# Tuning a minibinder against a UPF0235 protein

A phenylalanine on a helix near the target's N-terminus sat among a cluster of binder side chains when this run began. The target was the UPF0235 protein ENW23_15990 from Verrucomicrobiota, possibly a single domain of it, and the binder was a 65-residue minibinder with two helices. All structures and binding effects here were computed, so however plausible, they remain unmeasured predictions.

Target sequence: MARVDGRRTFLERSFQTIATMNPAWLNPSSDFVTISIKVQPRAAQNAVRDTGGPELHVRLTAPPVDNEANVELVRFFAKLLDCPRNSIQIRRGHSSRHKVVEIRGLTPDLIVNRLLANKD

Starting binder: SLSPAEKEARLRRAAKRFFKLNAPEYRRIVLEDARAAGEDLSDEMMEDIMAELYESALRRFLAPQ

Backbone model:
């Protein structure tokens, strides 16, 4: 029974596809989630902005010295995600504004929710 | 220190921004699936579908964690 009601069948497929979609910048794995980000240092305030693209944009107040920006990034994400700092690691891009961040112990939906809901 | 009402309001705003950002892709998915099923969608039908998808996005953001 391929399509009993074409309207009903395609809506179920569409909703299933959309309900399981993650943002382009979020990639789940069996044990953790990775987030692709682009960092803008020397910003007026720490902030997250979703552009719909392959990288989540993250503004940090820290200067562009890699170690300071990396420490601030982990602290900022831990605060937003309400999780321990040791659940967050920079997996790639320690010396680049393009970074991959690993997060353990949180679901994709919770990560999206908490990263995107912290705007005034 | 945010009240439950303030937390919910922030989540609703986040859901709205997220939905608006992704709505073009959602429309493409719906149109492609409708075409594959041999269905022609009116503008009214599409907007009804998009309204239902928006409510789904709200539930996703508001779900207990």
């Amino acid at each position: 029974m391929a399509r009993v009601d074409g309207r009903r069948t395609f809506l179920e497929r569409s909703f299933q596809t959309i309900a399981t979609m993650n943002p382009a910048w979020l990639n789940p794995s069996s044990d953790f989630v990775t987030i692709s980000i682009k960092v803008q240092p020397r910003a007026a305030q720490n902030a997250v902005r979703d552009t719909g693209g392959p990288e989540l944009h993250v503004r940090l107040t820290a200067p562009p010295v890699d170690n300071e920006a990396n420490v601030e990034l982990v602290r900022f994400f831990a605060k937003l995600l309400d999780c321990p700092r040791n659940s967050i690691q920079i997996r790639r891009g320690h010396s680049s504004r393009h970074k991959v961040v690993e997060i353990r112990g949180l679901t994709p939906d919770l990560i999206v929710n908490r990263l995107l809901a912290n705007k005034d | 220190s945010l009240s439950p009402a303030e937390k919910e309001a922030r989540l609703r705003r986040a859901a709205k921004r997220f939905f608006k950002l992704n709505a073009p892709e959602y429309r493409r998915i719906v149109l492609e699936d409708a075409r594959a099923a041999g269905e022609d969608l009116s503008d009214e039908m599409m907007e009804d579908i998009m309204a239902e998808l928006y409510e789904s996005a709200l539930r996703r953001f508001l779900a207990p964690q």

That phenylalanine was the target's F10. Its helix continued through S14, F15 and I18 to a loop carrying M21 and P23, and another target helix contributed D109, V112, N113 and L116. Each round modified the current lead, initially the starting binder.

## Round 1: I29N

The binder's I29, in helix 1, lay against target S14, T17, I18 and M21. With I29N, predicted affinity worsened.

Of those partners, asparagine kept only I18, and binder D33 lost its hydrogen bond to the target's S14 backbone. Despite new contacts elsewhere, a polar amide was probably a poor replacement for branched hydrocarbon on this largely nonpolar patch.

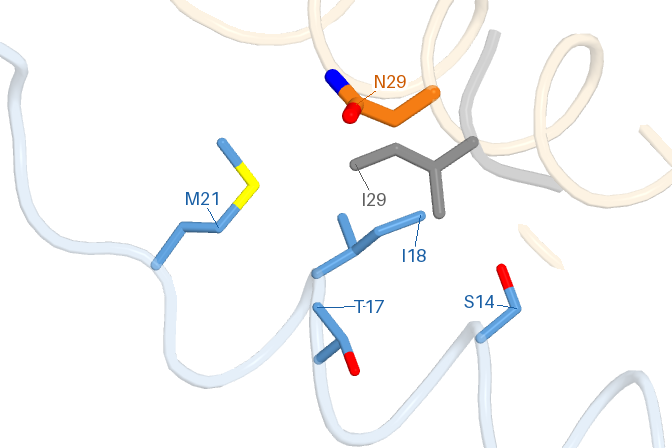
I29N beside target S14, T17, I18 and M21, with the old side chain gray, the new one orange and target residues blue. Dashes in these pictures mark polar contacts in a single prediction; the description keeps to bonds found in a majority of the models.

## Round 2: A37S/E39F/R60K/F61G

Binder A37 and E39 touched target F10, with E39 also reaching R7. In helix 2, R60 hydrogen-bonded to the target's M21 backbone and formed a salt bridge with D109, while F61 met target N113. This variant was dropped, with far weaker predicted binding.

It could not be placed reliably on the target. Glycine removes the ring and tends to destabilize helices, making F61G a suspect, but the four substitutions were not separated.

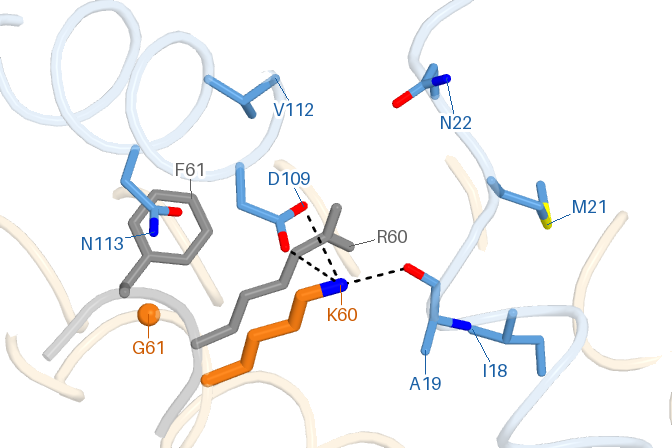
R60K and F61G near target I18, A19, M21, D109, V112 and N113.

## Round 3: A37E

Binder A37 rested against target F10 late in helix 1. The computed effect of A37E on binding was about neutral, and the lead stayed.

Glutamate kept that contact and added a salt bridge to target R13. Exposed charge pairs often earn little, perhaps because both partners must give up water to meet.

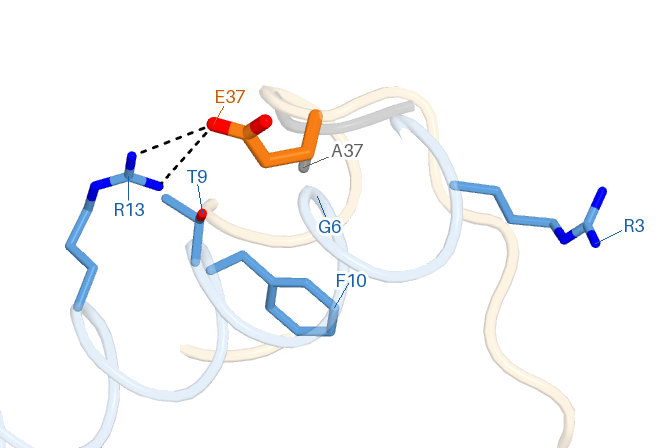
A37E with target R3, G6, T9, F10 and R13.

## Round 4: F18I

The ring of binder F18, in helix 1, nestled among target P23, V112 and L116. When F18I was evaluated, the binding prediction was strongly unfavorable.

Isoleucine touched target M21 and P23 but no longer V112 or L116. The binder shifted, and its R17 lost a hydrogen bond to the target's L116 backbone. Hydrophobicity alone seemed insufficient: bridging loop and helix probably took a ring's reach.

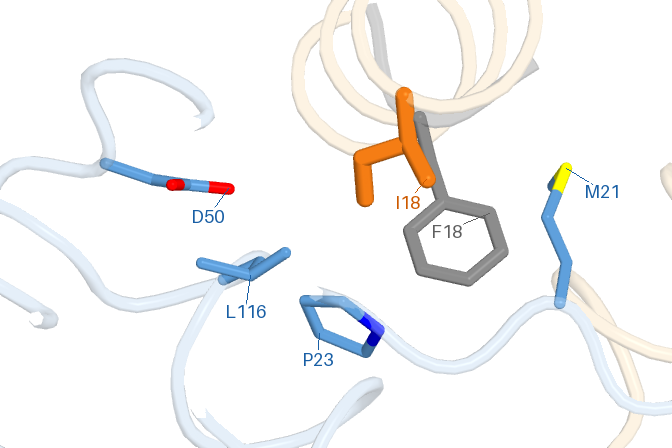
F18I near target M21, P23, D50 and L116, with the old binder laid onto the new pose.

## Round 5: R13M/R17M/Y26F/R60P

Binder R13 grazed target K119 and D120, R17 bonded to the L116 backbone, Y26 covered I18 and M21, and R60 held M21 and D109. Compared with the current lead, this combination was predicted to reduce affinity.

F26 retained tyrosine's partners, but the bonds made by both R17 and R60 vanished, and binder F18 lost touch with target L116. Proline may have distorted helix 2, though no single substitution can be blamed.

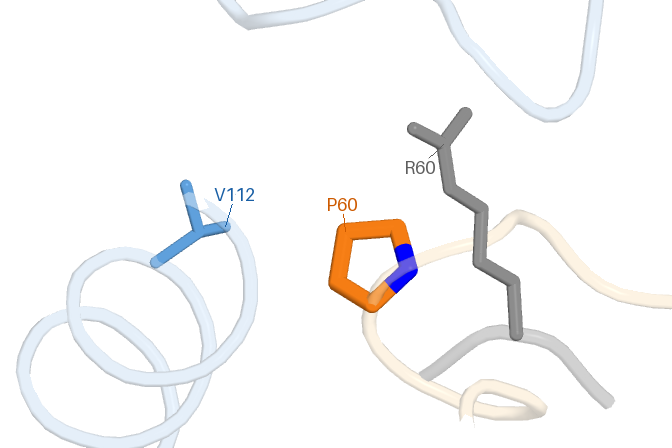
R60P near target V112, with the old binder laid onto the new pose.

## Round 6: D33G/A34S/E39D/R60K

Binder D33 touched target F10 and R13 and hydrogen-bonded to S14. A34 and E39 also bordered F10, while R60 paired with target D109. Predicted affinity was roughly maintained, so the lead was unchanged.

G33 gave up the hydrogen bonds, S34 stayed against target F10, and D39 and K60 formed salt bridges with target R7 and D109, respectively. Either D33's bonds mattered little or other changes offset their loss.

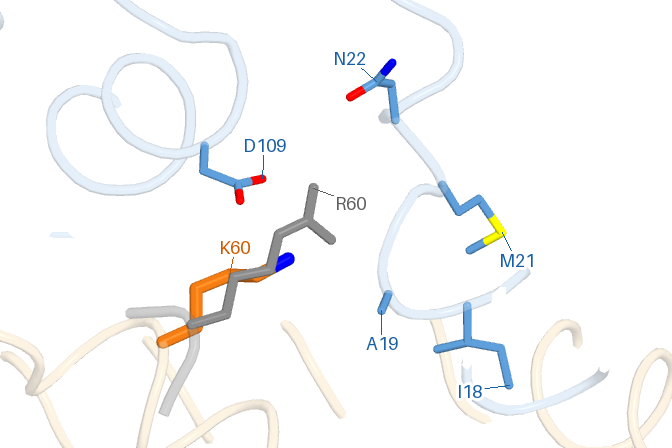
R60K with target I18, A19, M21, N22 and D109.

## Round 7: L21M/D33N/E52Q/R60K

Binder L21 lay along the target's D50–G52 loop, E52 touched target F15, and D33 and R60 made the bonds described above. The variant showed no real predicted gain or loss and was set aside.

The binder's new methionine kept target T51 and G52, N33 still bonded to S14, Q52 stayed on F15, and K60 paired with D109. These conservative swaps preserved much of the chemistry, although opposing effects could have cancelled.

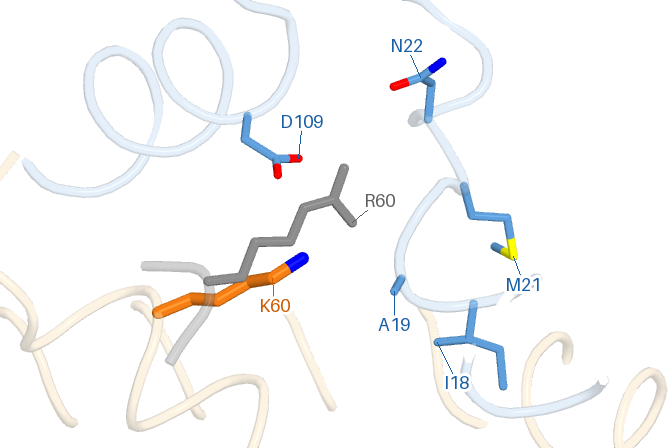
R60K beside target I18, A19, M21, N22 and D109.

## Round 8: F61L

Binder F61, late in helix 2, leaned on target N113 and hydrogen-bonded to it through the backbone. The modelled effect of F61L was very unfavorable for binding.

Leucine kept both interactions. Elsewhere, binder S56 gained target F15 and binder A14 lost target A117. These contacts do not explain so large a drop; the ring may have helped hold the binder's helices in position.

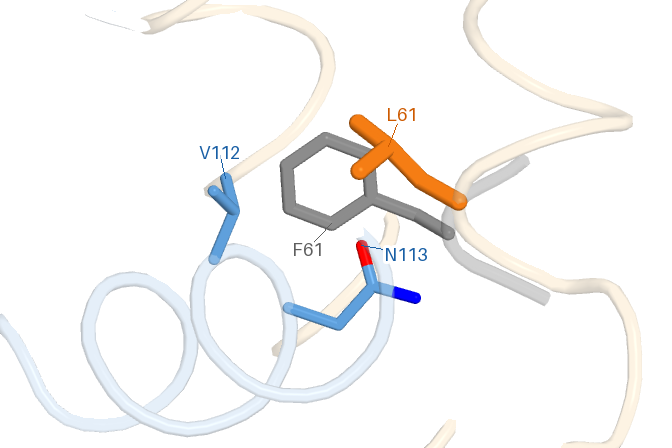
F61L with target V112 and N113.

## Round 9: R60K

Binder R60 linked the target's M21 backbone and D109. Evaluated alone, R60K was called favorable for predicted binding, and it became the current lead.

Lysine hydrogen-bonded to the target's A19 backbone instead. Its compact charged tip may have suited this spot better than arginine's broad one. Companion substitutions had apparently masked the benefit in earlier rounds.

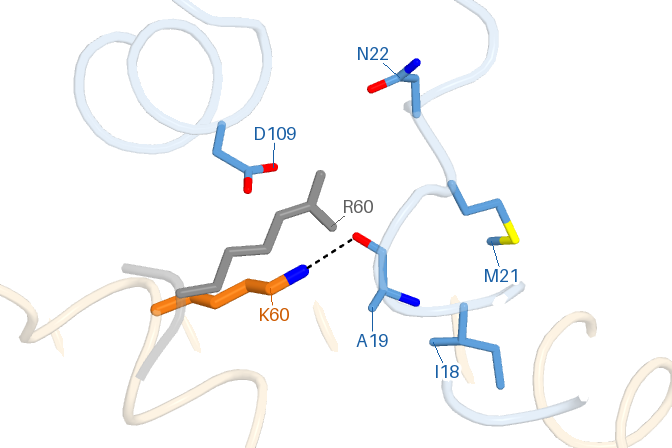
R60K among target I18, A19, M21, N22 and D109.

## Round 10: Y26D

Binder Y26, in helix 1, covered target I18 and M21. Relative to the current lead, now carrying K60, Y26D was predicted to reduce affinity sharply.

No dependable bound arrangement emerged. A short, charged side chain would probably leave this greasy surface uncovered, and aspartate is also a poor helix former.

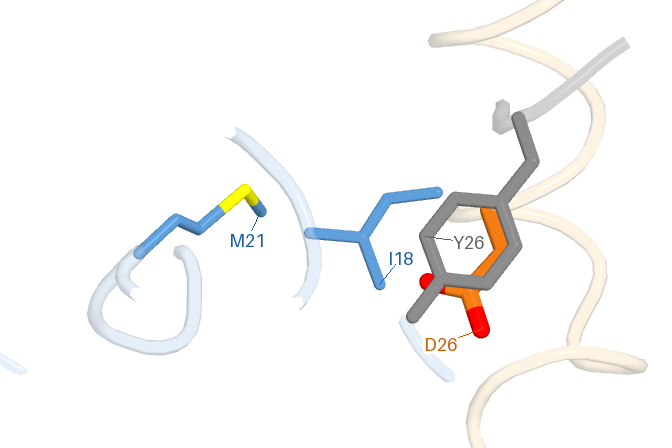
Y26D with target I18 and M21.

## Round 11: I29Y

Binder I29 spanned target S14, T17, I18 and M21. With I29Y, computed affinity worsened greatly.

Tyrosine lost target S14 while keeping the others, and binder D33 parted from target R13. Together with I29N, this suggested that the position needed a compact shape as well as nonpolar surface.

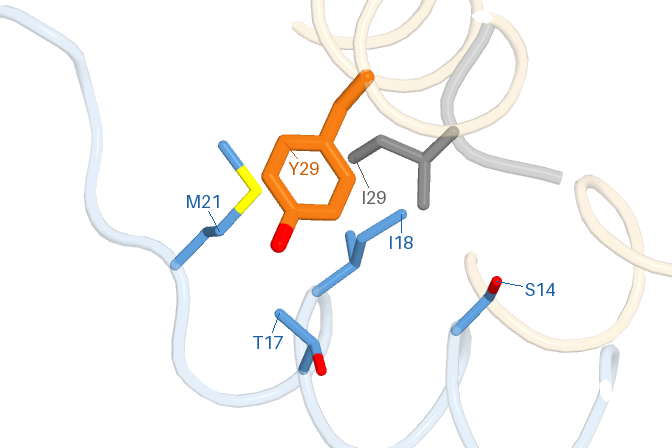
I29Y against target S14, T17, I18 and M21.

## Round 12: D33N

Binder D33 sat by target F10 and R13, bonding to both the backbone and side chain of S14. The D33N variant was expected to bind about as well and was not kept.

Asparagine lost only the backbone bond. A negative charge therefore seemed dispensable here, even beside the target's arginine.

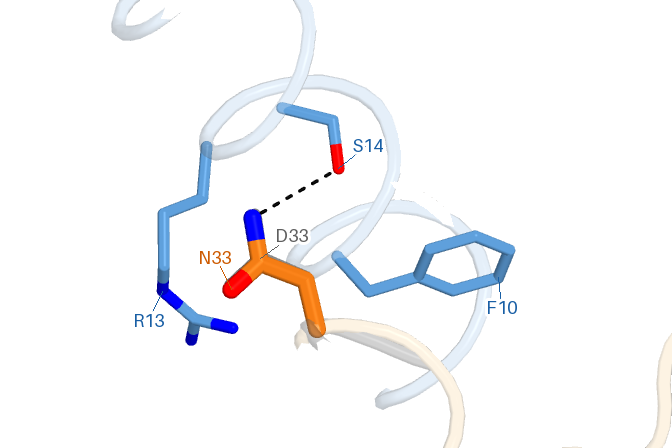
D33N with target F10, R13 and S14.

## Round 13: F18W/D33E/E39R/I49V

Binder F18 sat among target P23, V112 and L116, while D33 and E39 bordered F10. I49, in helix 2, touched target L11 and F15. The combined effect on predicted binding was strongly unfavorable.

W18 kept its partners, E33 paired with target R13, and R39 touched G6 and F10. However, V49 lost target F15, and K60 lost its bond to A19. Tryptophan's bulk, valine's shorter reach or a positive charge near the target's arginines could each have contributed.

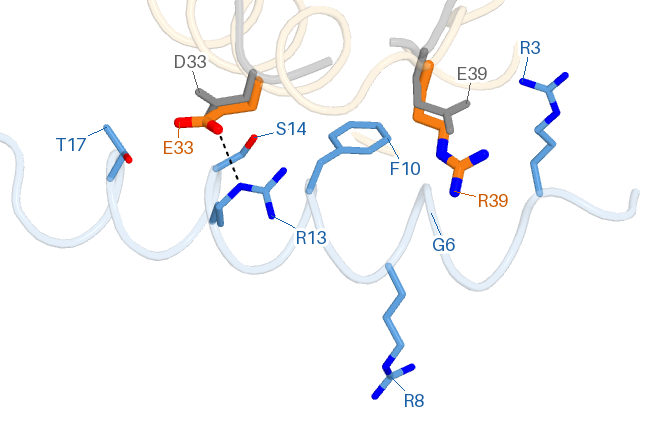
D33E and E39R near target R3, R8, F10, R13 and S14.

## Round 14: F18Y

Binder F18 bridged target P23, V112 and L116. F18Y was assessed as about neutral for predicted binding, so phenylalanine stayed.

Tyrosine held the same partners. The site apparently had room for a hydroxyl on the ring but did not reward it.

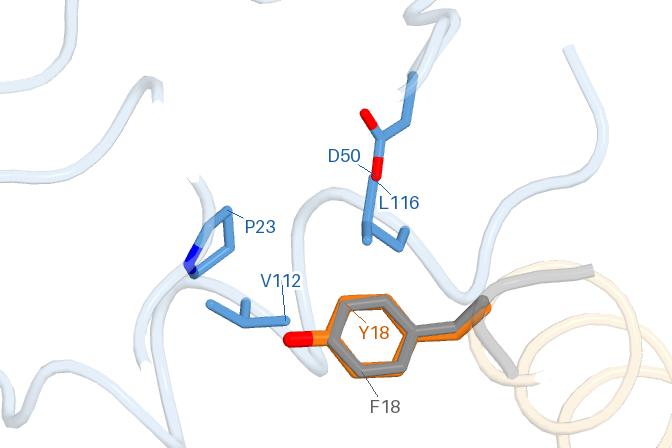
F18Y with target P23, D50, V112 and L116.

## Round 15: R10L/N22R/S56M/P64N

Binder R10 touched target D120, while N22, S56 and P64 had no lasting contact with the target. Compared with the current lead, this set was predicted to enhance affinity, and all four substitutions were carried forward.

In helix 1, L10 settled against target A117, N118 and K119, and R22 formed a salt bridge with target D50. In helix 2, M56 reached target I18 and A19, while N64 in the tail met target N113. Recruiting idle positions probably broadened the interface, but the credit belongs to the group.

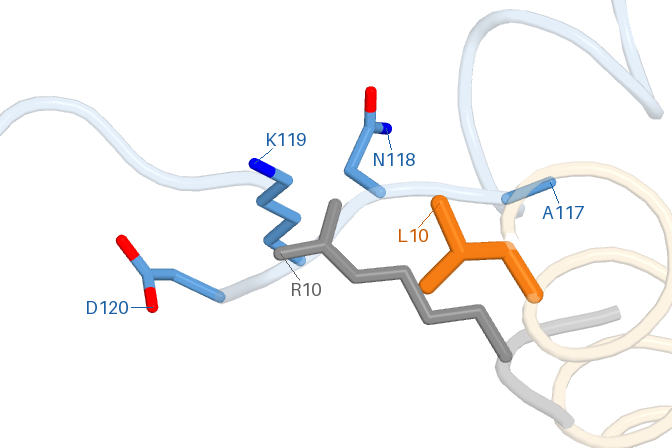
R10L with target A117, N118, K119 and D120.

## Round 16: I29Y

In the new lead, binder I29 still lay against target S14, T17, I18 and M21. With I29Y, predicted affinity again worsened, though less severely.

Tyrosine kept only I18 and M21. Binder Y26 lost target M21, D33 lost F10, and M56 moved from I18 to F15, suggesting that the ring crowded its neighbors.

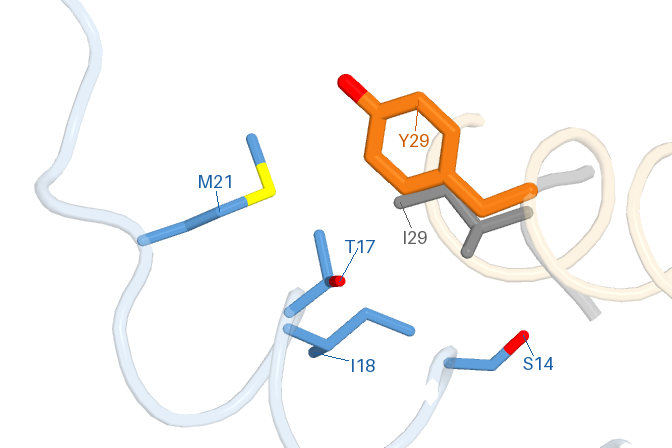
I29Y beside target S14, T17, I18 and M21.

## The final design

The best design overall came from round 15 and carried R10L/N22R/S56M/R60K/P64N. It was predicted to bind far better than the starting binder, with a confidently modelled interface.

Final binder: SLSPAEKEALLRRAAKRFFKLRAPEYRRIVLEDARAAGEDLSDEMMEDIMAELYEMALRKFLANQ

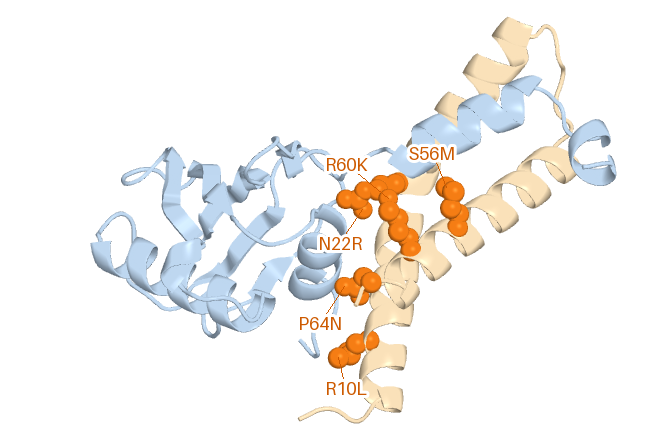
The final complex, with the target pale blue, the binder pale orange and side chains that differ from the start as orange spheres.

## What this target wants

The predictions favored nonpolar coverage of target I18 and M21, with an aromatic ring at binder position 26 and a compact isoleucine at 29. They also favored phenylalanine or tyrosine at binder position 18, against target P23, V112 and L116, and phenylalanine at 61, beside target N113.

Around that core, lysine was preferred to arginine at binder position 60, near target A19 and D109. Binder L10, R22, M56 and N64 helped as a set. Near target F10, binder positions 33 and 37 were more forgiving, and neither removing a charge at 33 nor adding one at 37 mattered much.

The predictions argued against swapping the rings at binder positions 18 and 61 for branched aliphatic side chains, placing aspartate at 26, or putting a polar amide or bulky ring at 29. Glycine or proline late in helix 2 also deserves caution, although each appeared only alongside other substitutions.